Designing a nanobody against an IclR family transcriptional regulator

The nanobody covers a largely helical surface of an IclR family transcriptional regulator from Gammaproteobacteria, along with neighboring strand and loop residues. All structures and binding effects here are predicted by computation, and none is measured.

Target sequence, possibly one domain of the protein: MSETKYLSNQICRVLRLQKVLAGHENTGLTISEIATRLDTTASQILRDLANLQNEGFAERCPWDDNRWRLGAALAQISNRVRLHLDQAQLQLQQDITNYSKVF

Starting nanobody: EVQLQESGGGLVQAGGSLRLSCAASGRTSSIDIMGWFRQAPGKEREFVAEIIIDDGSTYYADSVKGRFTISRDNAKNTVYLQMNSLKPEDTAVYYCAALILRGDFSEYWGQGTQVTVSS

Co-folded model of the target and the binder:
């Protein structure tokens, strides 16, 4: 079994926190609910949320200041990837058309 | 700004009890979490207990579960740490902390109170 000394517990927890928030955009989760799901302290979750919030990956819910949800950043990244792949597919189809002519 | 003042530390025999208090003053209405940390000589500061101000949920380090209880006074900006069944390894300076995430993240710390448990 390989050594995992290059993995950061803090980074992994922050990434897992985003997965825990996913699907709760219209309800949100409290700090206590997040801490329970990640099996860690509320103070660690608050610190993780500070970092995610600073980068747009988490936010307090507009209807309940004690609840947290994903910020727009992940969806925006996904939308940019999809747009780029759609553009590449369109260019490929144009090339296929252009090169398919035979004399 | 938040100021924190700990009290209630002292010398106690193993198996005894102490109750620590932490009074918060200043802009206390936006505090998200209050808690206790401790630092023994030559060791890193470690988490002991915390309470979420919103819903009163509490969390404890494994080493103190079942022996320590954190609580909050609703009428005062004060949290308490009831320490029962004290052991020599509980000897440390105990620090109160207040954590606030309102825009920026802020940590406020007390000056600490000494707890010494003799065998």
């Amino acid at each position: 079994m390989s050594e995992t000394k290059y993995l950061s517990n803090q980074i992994c927890r922050v990434l897992r926190l985003q997965k825990v928030l996913a699907g709760h955009e219209n309800t949100g989760l409290t700090i206590s609910e997040i801490a329970t799901r990640l099996d860690t302290t509320a103070s660690q979750i608050l610190r993780d949320l500070a970092n995610l919030q600073n980068e747009g990956f988490a936010e307090r819910c507009p209807w309940d200041d004690n609840r947290w949800r994903l910020g727009a950043a992940l969806a925006q990244i996904s939308n940019r990837v999809r747009l780029h792949l759609d553009q590449a597919q369109l260019q490929l189809q144009q090339d296929i058309t252009n090169y398919s002519k035979v004399f | 700004e938040v100021q924190l003042q700990e009290s209630g530390g002292g010398l106690v025999q193993a198996g005894g009890s102490l109750r620590l208090s932490c009074a918060a003053s200043g802009r206390t209405s936006s505090i998200d979490i209050m808690g206790w940390f401790r630092q023994a000589p030559g060791k890193e500061r470690e988490f002991v207990a915390e309470i979420i101000i919103d819903d009163g949920s509490t969390y404890y380090a494994d080493s103190v579960k079942g022996r320590f209880t954190i609580s909050r006074d609703n009428a005062k900006n004060t949290v308490y740490l009831q320490m029962n069944s004290l052991k020599p390894e509980d000897t440390a300076v105990y620090y109160c902390a207040a954590l606030i995430l309102r825009g920026d993240f802020s940590e406020y710390w007390g000056q600490g109170t000494q707890v010494t448990v003799s065998s």

Numbering runs sequentially along each chain, without an antibody scheme. Every replacement is in the binder, and each design is built on and compared with the baseline, the best so far.

Problem: What happens with I33L in CDR1 plus I52F and D54V in CDR2?

Solution: The design comes out far behind in the prediction, with no reliable placement on the target. Ile33 originally lies against the target's Ala42, Ser43 and Leu46, Ile52 against its Ile31, Ser32 and Ala42, and Asp54 hydrogen-bonds to its Asn66. The bulky phenylalanine may not fit, but no replacement is isolated.

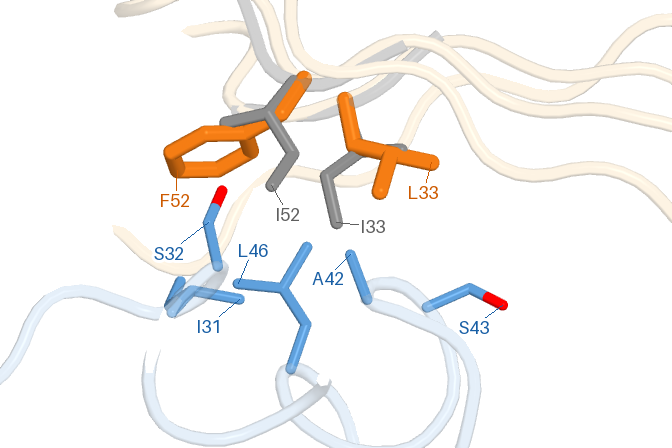
I52F and I33L beside the target's Ile31, Ala42 and Leu46, with old side chains gray, new ones orange and target residues blue. Dashes in these pictures mark polar contacts in a single prediction; only those that persist from model to model count as bonds in the text.

Problem: How do L101F and G103V in CDR3 fare?

Solution: The predicted loss is large, and the model finds no dependable binding position. Leu101 nestles among the target's Leu46, Leu49, Ala50 and Trp68, while the backbones of Leu101 and Gly103 hydrogen-bond to the target's Arg60 and Gln53, respectively. Larger side chains could disturb this fit.

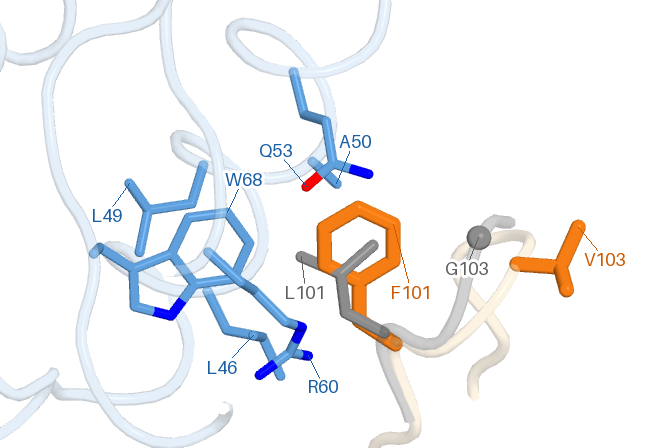
L101F and G103V near the target's Leu46, Gln53 and Trp68.

Problem: What about S30L in CDR1 with D104T in CDR3?

Solution: This design is expected to be a stronger binder and becomes the baseline. Neither position keeps a lasting hold on the target before or after, so the contacts do not explain the gain.

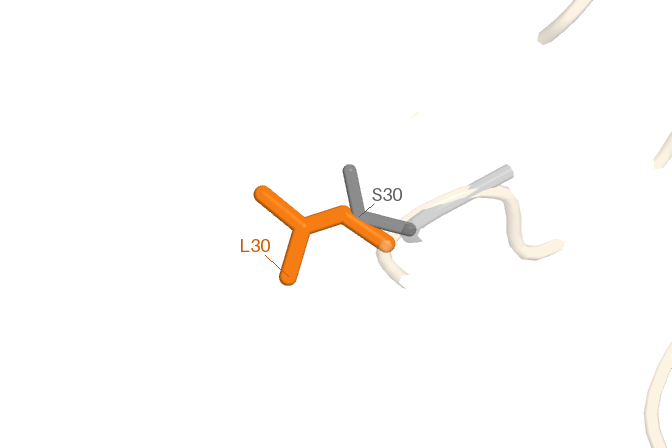
S30L, with no target residue near enough to draw.

Problem: What does G103P do alone?

Solution: It comes out behind in the prediction. Proline keeps the backbone hydrogen bond to the target's Gln53, and the binder's Arg102 even gains contact with the target's Arg60 and Asn66. The contacts leave the loss unexplained.

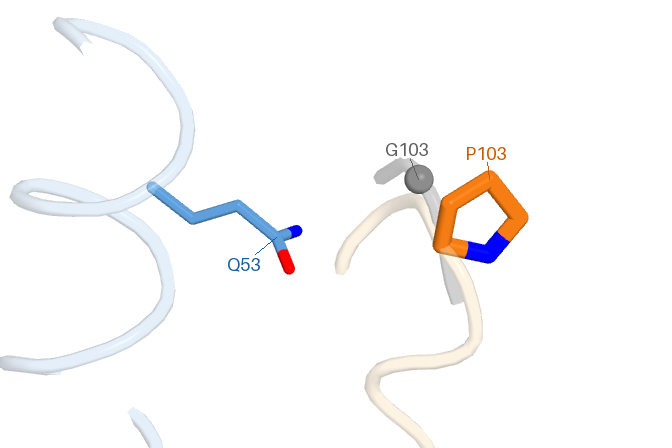
G103P beside the target's Gln53.

Problem: How do E50D and I52S in CDR2 combine with L101I?

Solution: A large predicted loss follows, leaving the binding position uncertain. Glu50 hydrogen-bonds to the backbone of the target's Ala42 and Ser43 and to the Ser43 side chain, which the shorter aspartate may struggle to reach. Serine also removes nonpolar surface at 52, and isoleucine reshapes 101.

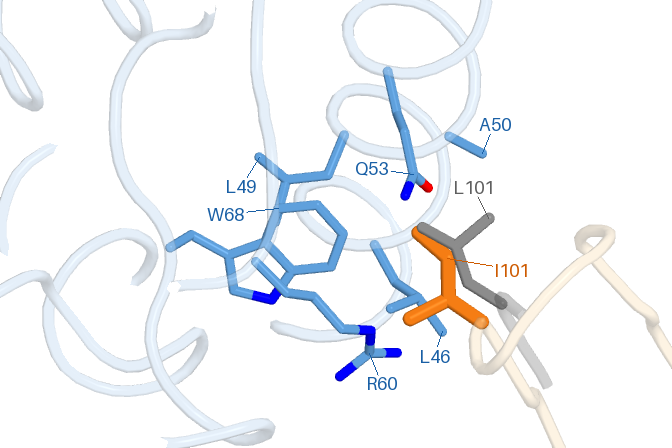
L101I near the target's Leu46, Leu49 and Trp68.

Problem: What follows from S57R in CDR2 with L101Y?

Solution: The design is expected to be a much weaker binder and cannot be placed reliably. Ser57 only grazes the target's Ser32, whereas Leu101 occupies a hydrophobic patch that may not accommodate tyrosine's ring and hydroxyl. The long arginine could also contribute.

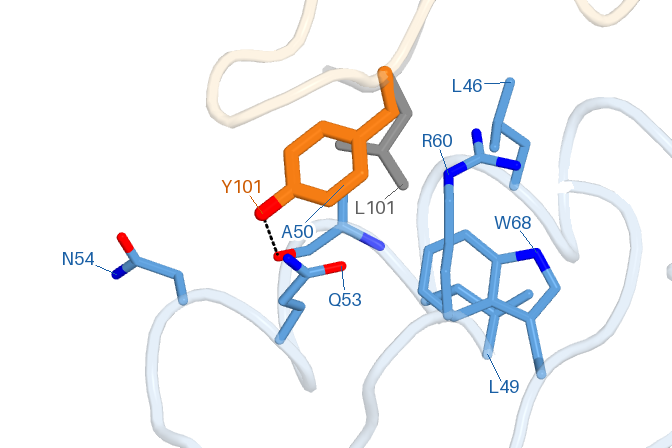
L101Y near the target's Leu46, Ala50 and Trp68.

Problem: What is the effect of I33V with Y59T in CDR2?

Solution: The prediction is about level, so the baseline stays. Valine keeps only the target's Ala42, and threonine gives up tyrosine's contact with the target's Ala35 and Ala42, just brushing Thr41. Other shifts may compensate: the binder's Leu99 reaches the target's Leu46, and Ser57 takes over from Asp55 in hydrogen-bonding to the target's Ser32.

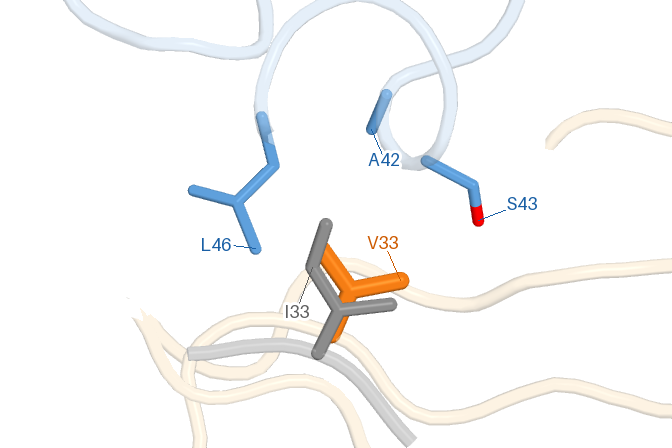
I33V beside the target's Ala42, Ser43 and Leu46.

Problem: How does D54S fare alone?

Solution: It brings a predicted gain and is carried forward. Serine still touches the target's Asn66 but lacks aspartate's hydrogen bond. Shedding a negative charge near the target's Asp65 may help, although the contacts do not establish this.

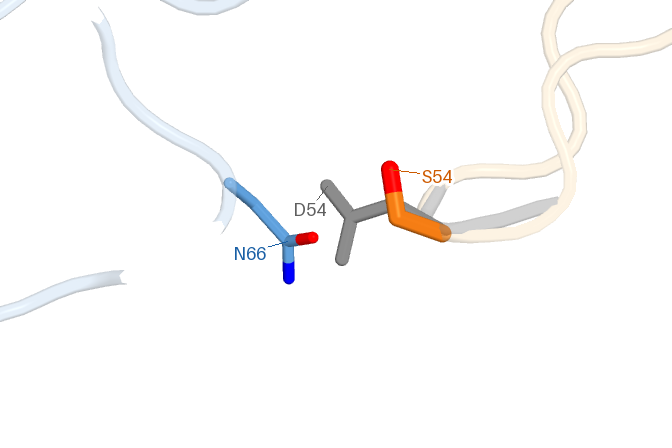
D54S beside the target's Asn66.

Problem: What happens with S54T and L101V?

Solution: The pair falls far behind in the prediction. Threonine keeps the contact with the target's Asn66. Valine retains the target's Leu46, Ala50 and the backbone bond to Arg60, but no longer reaches Leu49 or Trp68, and the binder's Phe105 leaves the target's Leu46. An underfilled hydrophobic patch is a plausible cause.

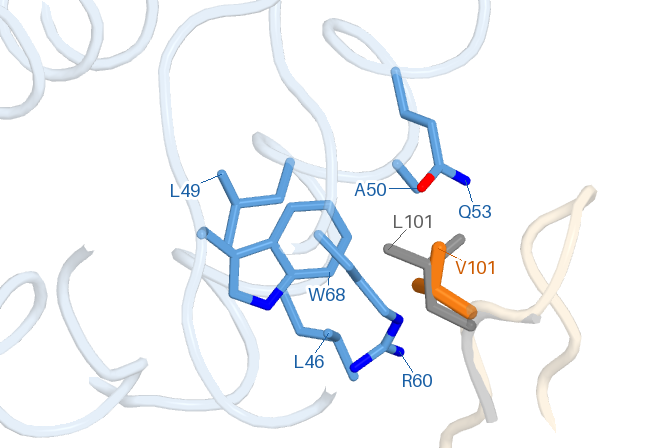
L101V near the target's Leu46, Leu49 and Trp68.

Problem: What do D32N in CDR1, I52V and G103P do together?

Solution: The result is a large predicted loss. Neutral asparagine gives up Asp32's salt bridge with the target's Arg60, and valine only skims the target's Ser32 and Ala42. The backbone bonds from binder positions 101 and 103 also disappear, suggesting that CDR3 loosens.

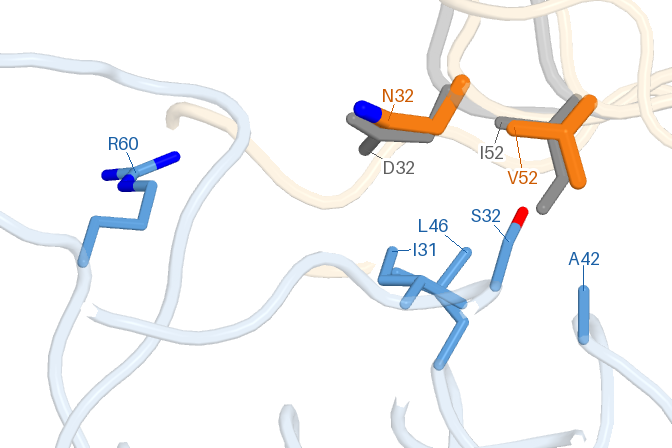
I52V and D32N near the target's Ile31, Ala42 and Arg60.

Problem: And S57T with G103P and F105L in CDR3?

Solution: This design comes out ahead in the prediction, and all three replacements enter the baseline. Threonine rests more fully against the target's Ser32, and proline keeps the backbone bond to its Gln53. Leucine retains the target's Leu46 and Arg47 but loses Ala50. Since G103P alone is a predicted loss, its partners probably supply the benefit or change how proline fits.

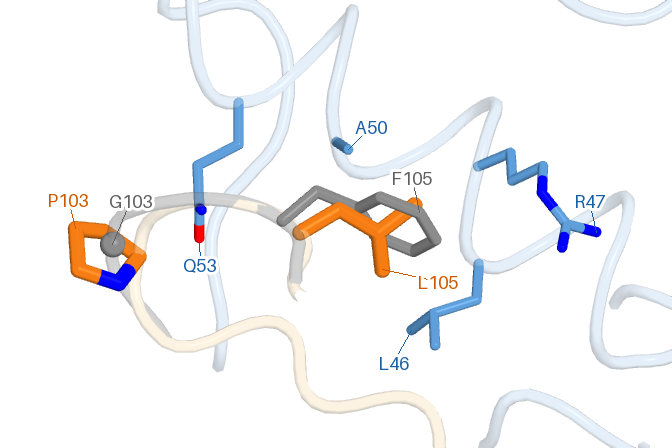
F105L and G103P beside the target's Leu46, Arg47 and Gln53.

Problem: How do D32H, Y59K and P103T fare?

Solution: A much weaker binder is expected. Histidine loses the salt bridge with the target's Arg60, while threonine preserves the backbone bond to its Gln53. Lysine leaves the target's Ala35 and Ala42 and pairs with its Asp39, a new salt bridge that apparently cannot offset the losses.

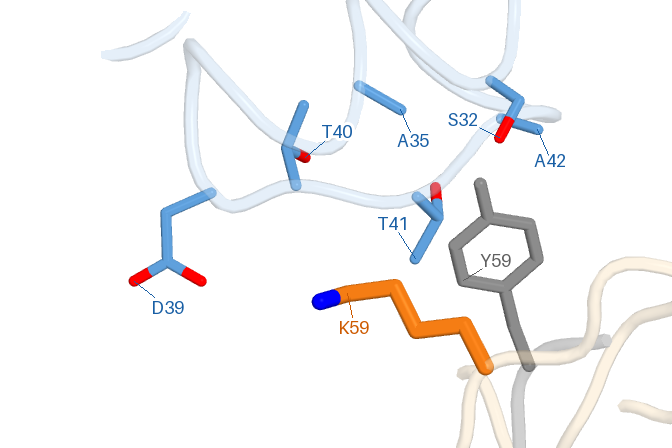
Y59K near the target's Ala35, Asp39 and Thr41.

Problem: What comes of M34V in CDR1 with I52V and I53S in CDR2?

Solution: There is no clear predicted change, and the baseline stands. Positions 34 and 53 make no lasting target contact either way. Val52 loses the target's Ile31 and only brushes Ser32 and Ala42, perhaps balanced by a new hydrogen bond from the binder's Thr57 to the target's Ser32.

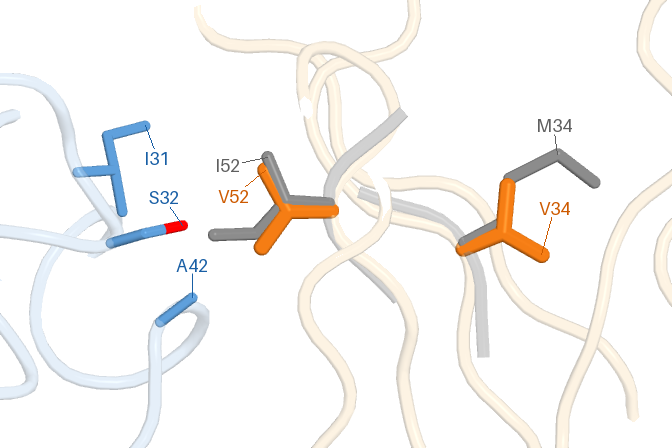
I52V and M34V, with the target's Ile31, Ser32 and Ala42.

Problem: What about I33V, S54T and Y59D?

Solution: This combination lands far behind in the prediction. Valine keeps only the target's Leu46, and threonine still meets its Asn66. Aspartate scarcely reaches the target's Thr40 and Thr41. Because I33V is tolerated earlier, exchanging an aromatic ring for a charge is a reasonable suspect, though S54T is not excluded.

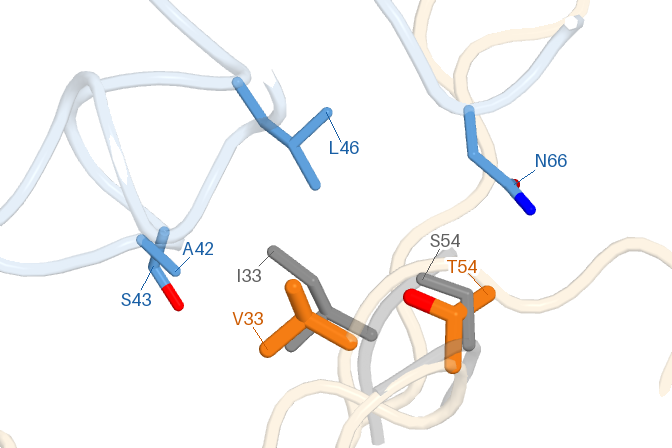
I33V and S54T near the target's Ala42, Leu46 and Asn66.

Problem: How do I33Y, Y59I and L105I perform?

Solution: The predicted loss is large, with no trustworthy arrangement of the complex. Tyrosine may crowd the helix where Ile33 meets the target's Ala42, Ser43 and Leu46. The isoleucines also reshape side chains that touch the target, so the cause remains open.

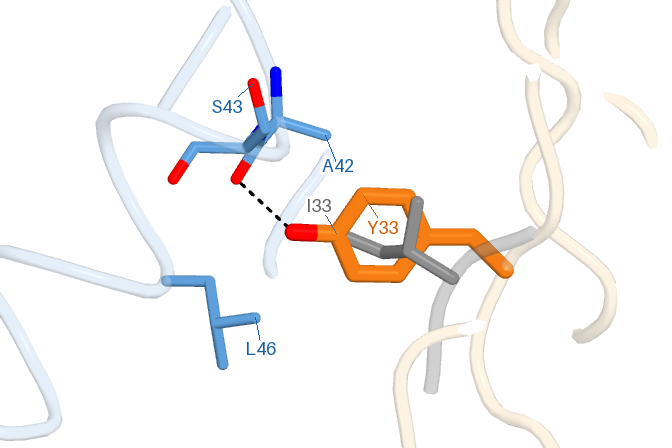
I33Y near the target's Ala42, Ser43 and Leu46.

Problem: What does R102L in CDR3 do alone?

Solution: It is expected to bind more weakly. Arg102 forms a salt bridge with the target's Asp65 and lies against its Arg60, whereas leucine holds neither. Those interactions seem to outweigh repulsion between the arginines.

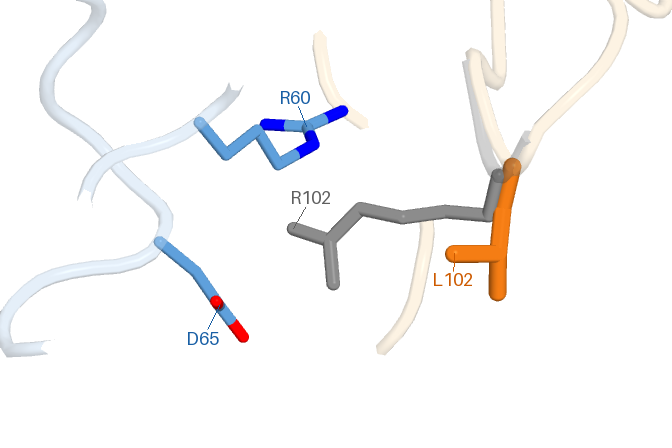
R102L near the target's Arg60 and Asp65.

Problem: What is the effect of D32E?

Solution: The prediction is essentially unchanged, and Asp32 stays. Glutamate keeps both the contact with the target's Leu46 and the salt bridge with its Arg60, although the binder's Ile52 loses the target's Ile31. Charge appears to matter more here than length.

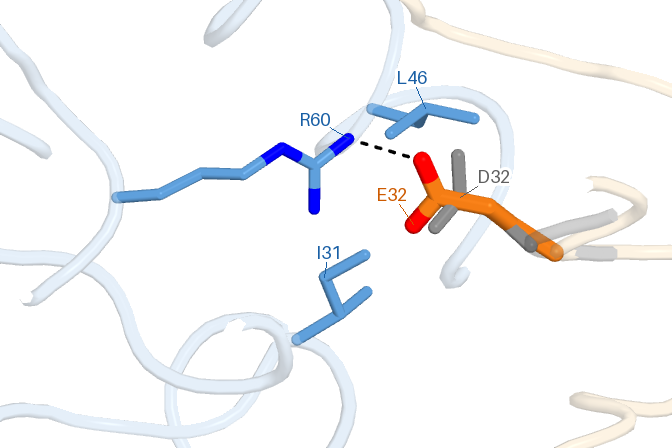
D32E with the target's Ile31, Leu46 and Arg60.

Problem: What happens with S54Y, Y59L and L99D in CDR3?

Solution: The design trails far behind in the prediction. Tyr54 still touches the target's Asn66, but Leu59 keeps only its Thr41. Asp99 gains a salt bridge with the target's Arg47, yet positions 33, 50 and 99 all lose side-chain contact with the target's Ser43. Placing a charge beside the target's hydrophobic Leu46 may be costly.

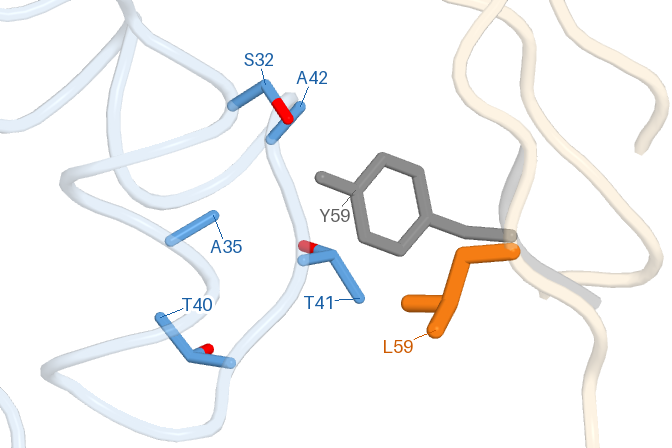
Y59L near the target's Ala35, Thr41 and Ala42.

The best design carries S30L, D54S, S57T, G103P, D104T and F105L. It comes out far ahead of the start in the prediction, with a moderately confident interface.

Final nanobody: EVQLQESGGGLVQAGGSLRLSCAASGRTSLIDIMGWFRQAPGKEREFVAEIIISDGTTYYADSVKGRFTISRDNAKNTVYLQMNSLKPEDTAVYYCAALILRPTLSEYWGQGTQVTVSS

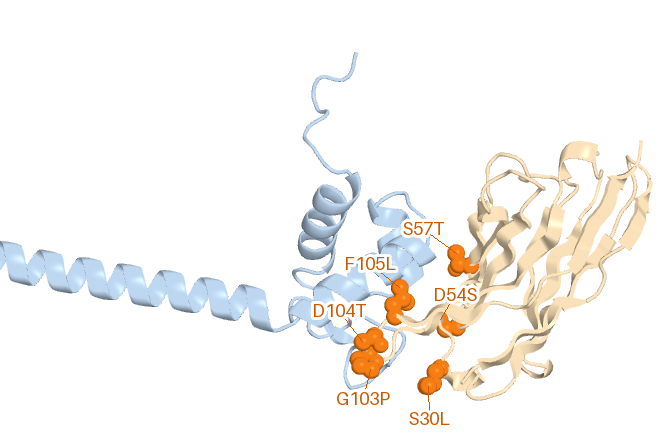
The final complex, with the target pale blue, the binder pale orange and side chains differing from the start as orange spheres.

The predictions favor a nonpolar core around the target's Leu46, supplied by the binder's Ile33, Leu99, Leu101 and Leu105. Leucine looks especially suitable at 101: every design with a smaller, differently branched or aromatic residue there is a large predicted loss, though each has other replacements too. Ile52 and Tyr59 cover the target's Ala42, with valine and threonine, respectively, tolerated in some combinations.

Around this core, the predictions favor an acid at binder position 32 for the target's Arg60, Arg102 for its Asp65, and small polar residues at 54 and 57. The best design also keeps Glu50 bonded to the target's Ala42 and Ser43, Glu107 paired with its Arg47, and backbone bonds to its Arg60 and Gln53. The predictions caution against aromatic bulk at 33, 52 and 101, and against trading nonpolar contact at 59 or 99 for a charge, even one that forms a salt bridge.